A helical minibinder on the surface of a DUF6985 protein

The surface covered by the binder, on a DUF6985 domain-containing protein from Enterocloster clostridioformis, was made of one face of a helix, neighbouring strands and the loops around them. It presented methionine, phenylalanine, proline and aliphatic side chains, along with a lysine and several polar and acidic residues.

The target sequence was: MNSNEIEDMSITIKMFGRQYTISLIFRLRENAGSACITPEMVAAAKKFSENINVKIAEATTAIRHFYETEVKDRAEDGFCEYSKLCTSADLCKVVKPSRIYIDDVNDGNTSEVFLGFIFECSWNKDGFAIRYDSDGNIVGVGTAAIME

The starting binder, 70 residues long, was: RRTLDALLDALAQEASEEERREVEEEARASPPDEEERRRRFFELLAERMERDPKDAFLARLIRQALARLA

The predicted pose of the binder on its target:
Amino acid sequence: MNSNEIEDMSITIKMFGRQYTISLIFRLRENAGSACITPEMVAAAKKFSENINVKIAEATTAIRHFYETEVKDRAEDGFCEYSKLCTSADLCKVVKPSRIYIDDVNDGNTSEVFLGFIFECSWNKDGFAIRYDSDGNIVGVGTAAIME
Amino acid sequence: RRTLDALLDALAQEASEEERREVEEEARASPPDEEERRRRFFELLAERMERDPKDAFLARLIRQALARLA
């Protein structure tokens, strides 16, 4: 926790057959001694929100695929998760949305806004994350580390 | 506090200059305290944004930010 990730905004979404209220976090950038939320970050968040149902469906597909290909065969260690996840609603047993980041990558020459949809999951303490560009296209999938 | 003010300013930029001007004029009918006038400005802006489904998300952010400002 060594960055300016402080914003106490929230969004309510329906995912995995449940309703969640999750944090929406605008990460603060330090540029030339100042930290601010930019209009570009707000515009990206608006665009993402306008397509939220599509984004939820895309995320659900990616998570289900990852679970079925990388995780479920190890469910034997848990003993009570031998059954196949038959619907996306069954995912609530192993994963939940946690937060959305809106962030800006600035290396001195370029500034590029991106978003992260972050999940807590049963198979990895570092969670599961999907990174999007400012237009809402998926550009990365992995743990929360892809947001760094 | 500074962070929430920056968010509010950025949210206002999603409205046209004409809309901001109209809302500012309406907010001036409110008490003369500048902070209360600014709060009234954003309340009125959120009301206008709620009328358009495309702006409902922005309106919600405005209202959340106002709720966080004491």

The binder engaged mainly through its first and fourth helices. Helix 1 lay against target residues including Phe26, Ile37, Pro39 and Val42, while helix 4 reached from the target's Lys46 and Ser49 across the strands to Asp8. Each trial made one or more swaps in the best binder so far, called the baseline. All structures and outcomes here were computed, and none was measured in a laboratory.

The first trial changed glutamine 13 to leucine in helix 1, and predicted affinity was about the same. Both side chains rested on the target's Pro39, so a more hydrophobic partner for that ring seemed to add little. Elsewhere, new packing against target Ile6 and Ile11 came with the loss of a salt bridge to target Lys46. The swap was not kept.

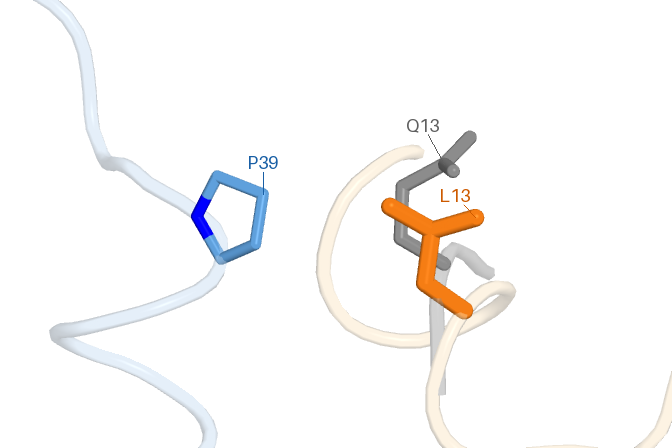
Glutamine 13 to leucine beside target Pro39, with the old side chain in gray, the new one in orange and the target in blue. Each close-up shows one of several predicted models, with close polar atoms joined by dashes; a bond that most other predictions lack is treated as absent in the text.

Swapping leucine 11 to glutamate, also in helix 1, weakened predicted binding. The leucine had touched the target's Val42, and the variant could not be placed reliably on the target. A carboxylate is costly to remove from water, which may have made it a poor neighbour for valine. Leucine stayed.

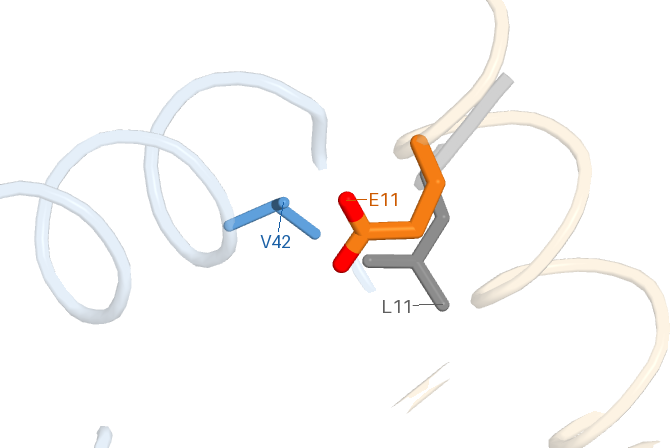
Leucine 11 to glutamate, with target Val42.

The third trial, aspartate 55 to glutamine in a binder loop, brought a predicted gain. The aspartate had formed a salt bridge with the target's Lys46, whereas the glutamine made no lasting contact. The lysine paired with the binder's Glu14 instead, so removing a competing charge may have allowed a more favorable arrangement. This design became the baseline.

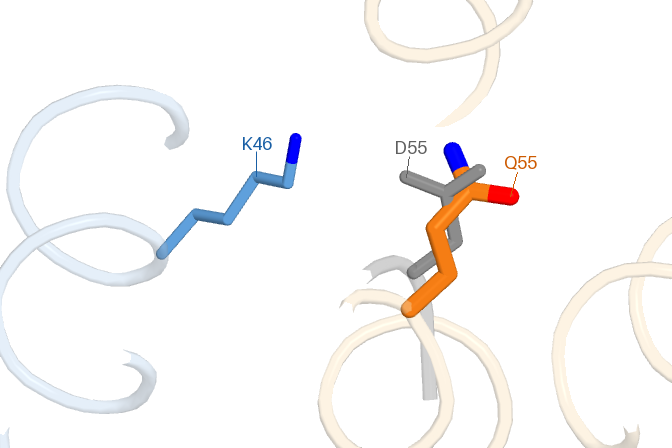
Aspartate 55 to glutamine, with target Lys46.

Changing leucine 11 to lysine together with glutamine 13 to leucine made predicted affinity far lower. The original residues had met the target's Val42 and Pro39, respectively, and no dependable structure emerged for the new complex. Since the swap at 13 had been neutral in the starting design, the charge at 11 was the likelier cause. Both swaps were discarded.

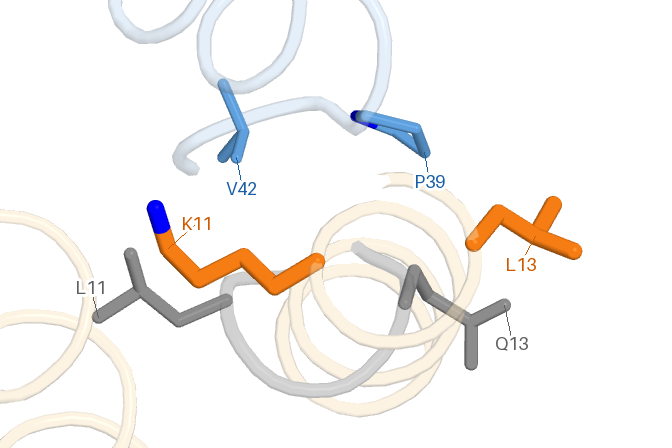
Leucine 11 to lysine and glutamine 13 to leucine, with target Pro39 and Val42.

Near the start of helix 1, threonine 3 to arginine left the modelled interaction essentially unchanged. Threonine had leaned on the target's Ile37, while the longer arginine reached target Asn4 and Ile6 and formed a hydrogen bond to the asparagine. One loop contact had apparently been traded for others of similar worth, and the baseline stood.

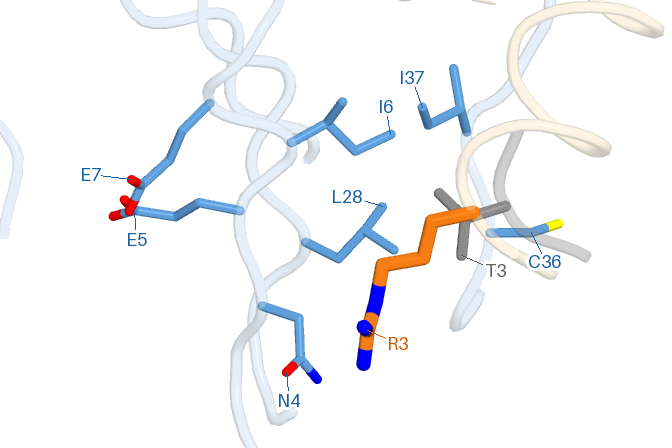
Threonine 3 to arginine, with target residues including Asn4, Ile6, Leu28 and Ile37.

In helix 4, leucine 61 to valine was predicted to destabilize the complex severely. Leucine had reached Met9, Leu24 and Phe26 on the target's strands, but with valine the binder's position became uncertain. Valine is also hydrophobic, yet it is shorter, branches next to the backbone and is less suited to a helix. It probably could not fill the same space, and leucine was retained.

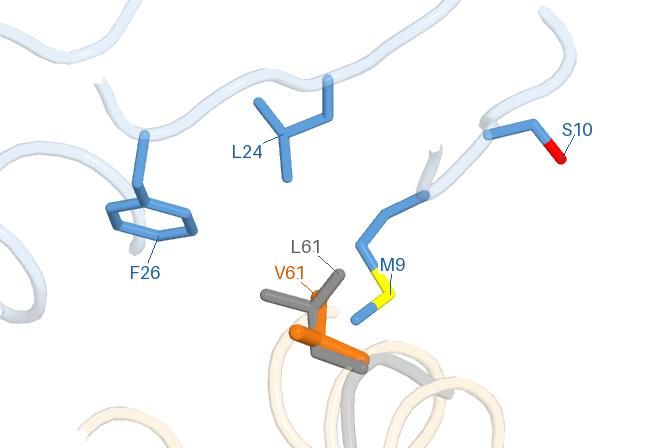
Leucine 61 to valine, with target Met9, Ser10, Leu24 and Phe26.

The seventh trial combined glutamate 14 to valine in helix 1 with lysine 54 to serine in a loop, and predicted binding hardly moved. Valine kept the contact with target Val42 but gave up the salt bridge to target Lys46. That lysine, which the binder's Lys54 had only grazed, now formed a hydrogen bond to the serine's backbone. Some packing on target Val42 and Leu24 disappeared elsewhere. Gains and losses may have cancelled, and neither swap was kept.

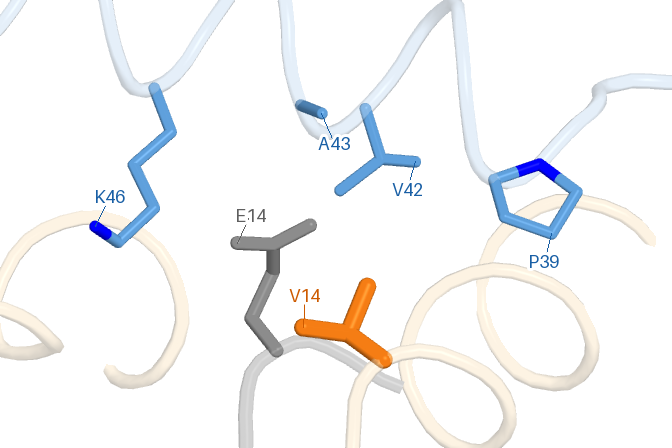
Glutamate 14 to valine, with target Pro39, Val42, Ala43 and Lys46.

Phenylalanine 57 to leucine, in helix 4, produced a predicted loss. The ring had spanned the target's strands and helix, touching Ile11, Leu24, Ala45, Lys46 and Ser49. The variant's structure was too uncertain to assign contacts, but a smaller side chain plausibly covered less of this broad site. The baseline kept its phenylalanine.

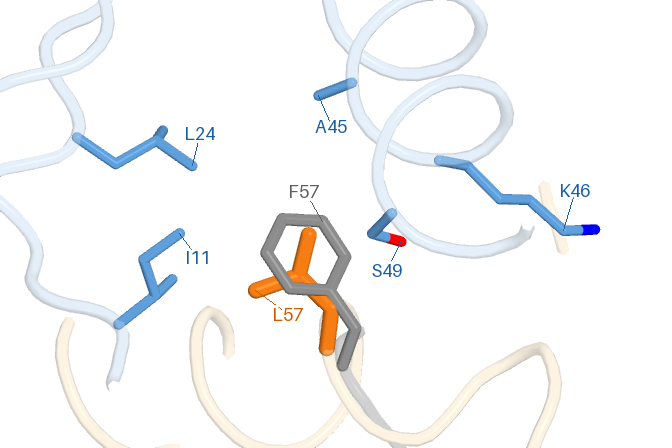
Phenylalanine 57 to leucine, with target Ile11, Leu24, Ala45, Lys46 and Ser49.

With leucine 11 to histidine, the modelled interaction became much weaker. Where leucine had rested against the target's Val42, there was no trustworthy placement to examine. Histidine is polar but usually uncharged, which suggested that this position needed a hydrophobic side chain of suitable shape, beyond the mere absence of charge. The swap was dropped.

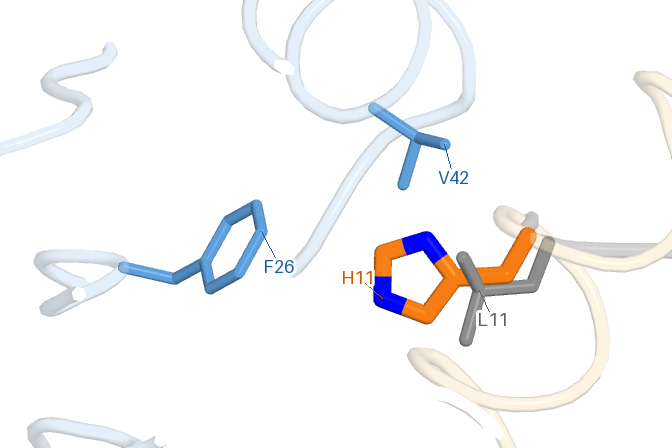
Leucine 11 to histidine, with the variant overlaid on the earlier design's pose near target Phe26 and Val42.

The tenth trial changed alanine 10 to leucine in helix 1, with little effect on predicted affinity. Alanine had touched the target's Pro39 and Val42, and leucine extended this to Ile37 and Thr38. However, the binder's Leu7, Leu11 and Phe57 lost contact with target Met9, Val42 and Lys46, respectively. The extra bulk seemed to redistribute packing without improving it, so alanine remained.

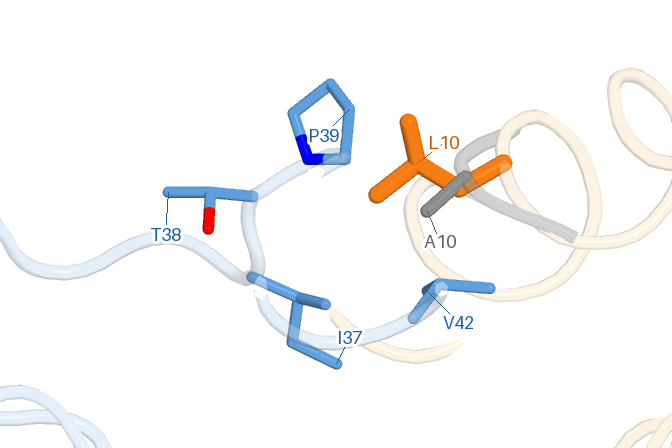
Alanine 10 to leucine, with target Ile37, Thr38, Pro39 and Val42.

Swapping glutamate 14 to methionine strengthened predicted binding. Glutamate had touched target Val42 and paired with Lys46, whereas methionine lay across Pro39, Val42 and Ala43 of the target helix. The backbone of binder Lys54 took up a hydrogen bond to target Lys46, and binder Ala10 shifted from target Val42 to Thr38, while binder Leu11 and Leu61 lost some packing. A long, flexible, nonpolar side chain apparently suited this patch well enough to outweigh the salt bridge. The swap entered the baseline.

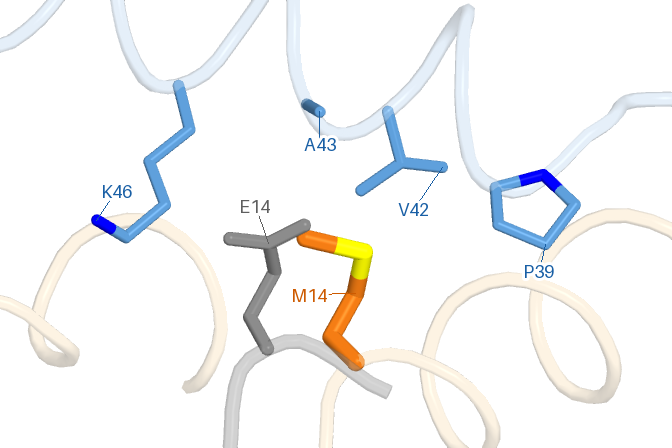
Glutamate 14 to methionine, with target Pro39, Val42, Ala43 and Lys46.

Threonine 3 to arginine, paired with proline 31 to valine in a loop, was predicted to stabilize the complex. Threonine had only brushed the target's Leu28 and Ile37. Arginine lay against target Ile6 and Leu28 and formed a salt bridge to Glu30, as its long stem and charged tip allow, and binder Leu11 regained target Val42. Neither residue at position 31 held a contact with the target, but an indirect effect was possible, and arginine alone had been neutral on an earlier baseline. The gain could therefore be assigned only to the pair, and both were carried forward.

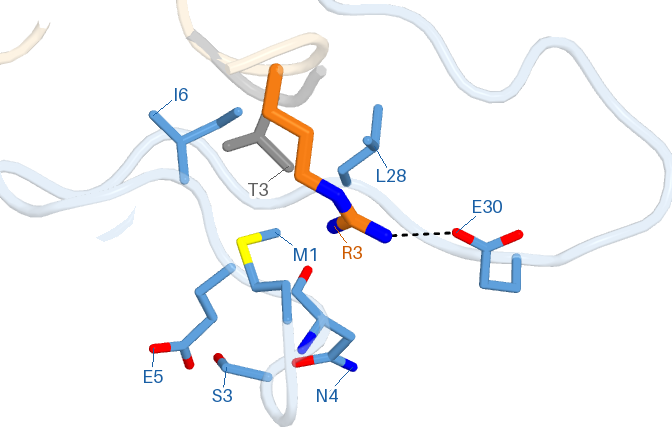
Threonine 3 to arginine, with target residues including Ile6, Leu28 and Glu30.

The thirteenth trial joined leucine 4 to lysine in helix 1 with arginine 68 to tyrosine in helix 4, and predicted affinity stayed level. Leucine had scarcely met the target, while lysine bonded to the backbone of its Glu7 and paired with its Asp8. Tyrosine gave up the arginine's polar bonds to those same residues and rested on target Ile6. In effect, the acidic stretch exchanged one positive partner for another, which may explain the even result. The pair was set aside.

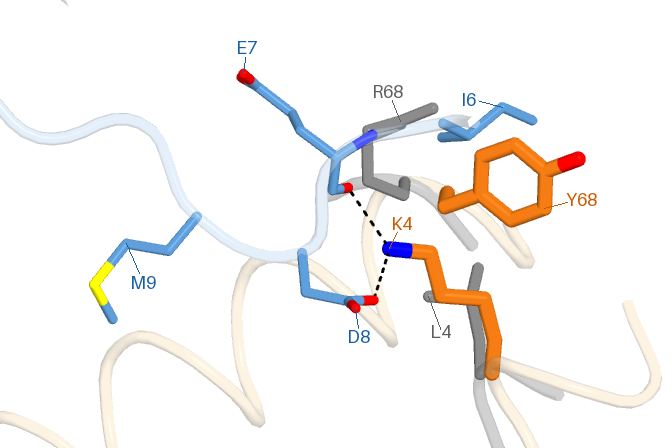
Arginine 68 to tyrosine and leucine 4 to lysine, with target Ile6, Glu7, Asp8 and Met9.

After alanine 6 to glutamine in helix 1, predicted affinity was higher. Alanine had hardly reached the target's Cys36 and Ile37, whereas glutamine packed against both. No new hydrogen bond appeared, so the benefit probably came from its length, which closed a gap to this loop without disturbing other contacts. Glutamine joined the baseline.

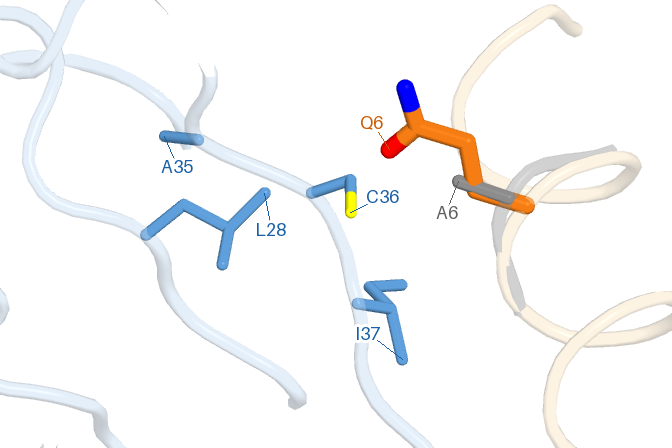
Alanine 6 to glutamine, with target Leu28, Ala35, Cys36 and Ile37.

Methionine 14 to valine weakened the modelled interaction. Valine held on to the target's Val42 but fell short of Pro39 and Ala43, and the backbone hydrogen bond from binder Lys54 to target Lys46 was lost. Together with the seventh trial, where a design with valine had only matched one with glutamate, this suggested that reach mattered as well as hydrophobicity. Methionine stayed.

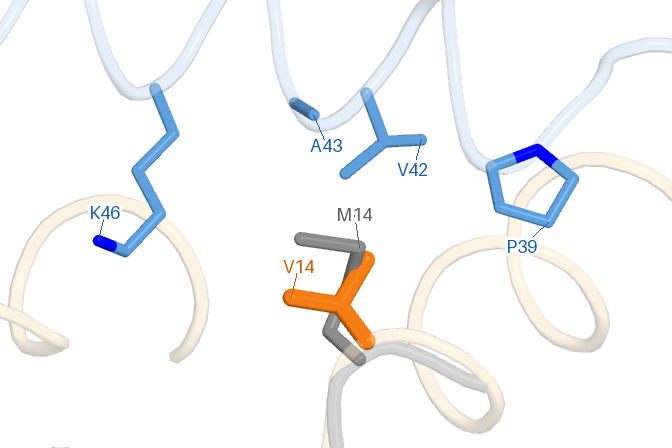
Methionine 14 to valine, with target Pro39, Val42, Ala43 and Lys46.

Changing leucine 11 to valine gave a predicted loss. Both residues touched the target's Val42, so that contact alone did not explain the result. Further along helix 1, binder Leu7 lost target Met9, and binder Arg3 exchanged its packing for polar bonds. The shorter, beta-branched residue may have altered how the helix sat. Leucine was retained.

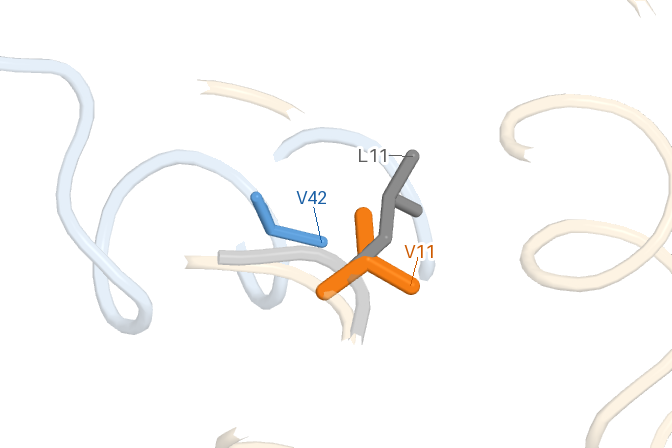
Leucine 11 to valine, with target Val42.

In helix 2, glutamate 25 to arginine made no appreciable difference to predicted binding. Neither side chain had a persistent contact with the target, which was probably why a reversal of charge was tolerated. The swap was not adopted.

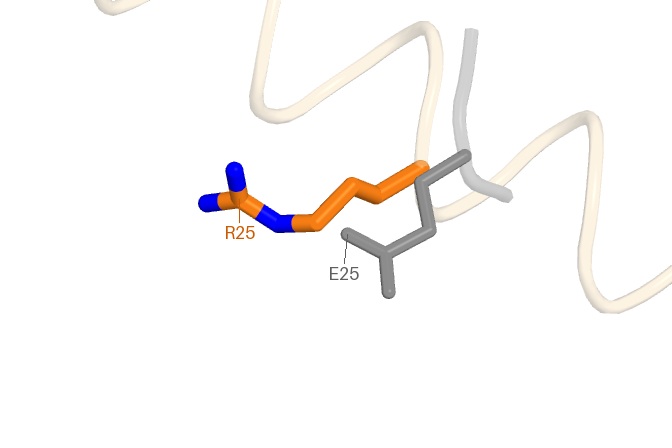
Glutamate 25 to arginine, with no target residue near enough to be drawn.

The best design overall was the baseline established in the fourteenth trial. It carried threonine 3 to arginine, alanine 6 to glutamine, glutamate 14 to methionine, proline 31 to valine and aspartate 55 to glutamine. Its predicted binding was far stronger than that of the starting design, and its interface was modelled with confidence.

Its sequence was: RRRLDQLLDALAQMASEEERREVEEEARASVPDEEERRRRFFELLAERMERDPKQAFLARLIRQALARLA

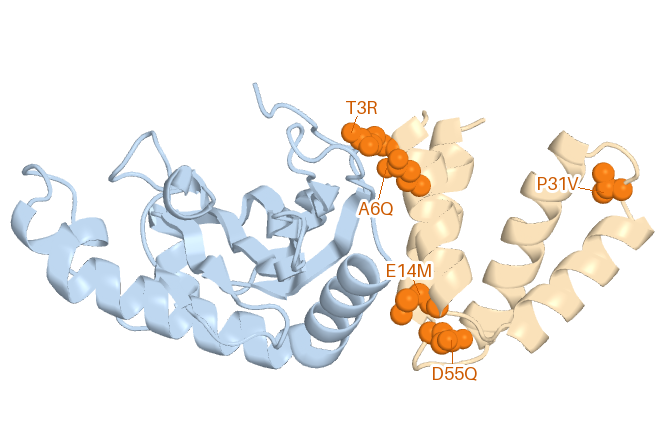
The whole final complex, with the target in pale blue, the binder in pale orange and the side chains that differ from the start as orange spheres.

Against this target, the predictions favored a hydrophobic centre with side chains of the proper reach. On binder helix 4, that meant aromatic Phe57 between the target's helix and strands, and Leu61 over target Met9 and Phe26. On helix 1, it meant Leu11 beside target Val42 and the long, nonpolar Met14 across target Pro39, Val42 and Ala43. The binder's Leu7 and Leu58 added packing and its Gln64 formed hydrogen bonds to target Ser10, although these positions were never varied.

At the binder's edges, the predictions favored glutamine at 6 to reach the target loop, glutamine over aspartate at 55, and arginine at 3 in company with valine at 31. Leucine at 10 or 13 offered no advantage, nor did reversing the charge at 25. The swaps to avoid, by these predictions, were charged or polar residues at 11 and smaller side chains at 11, 14, 57 or 61, even when the replacement was itself hydrophobic.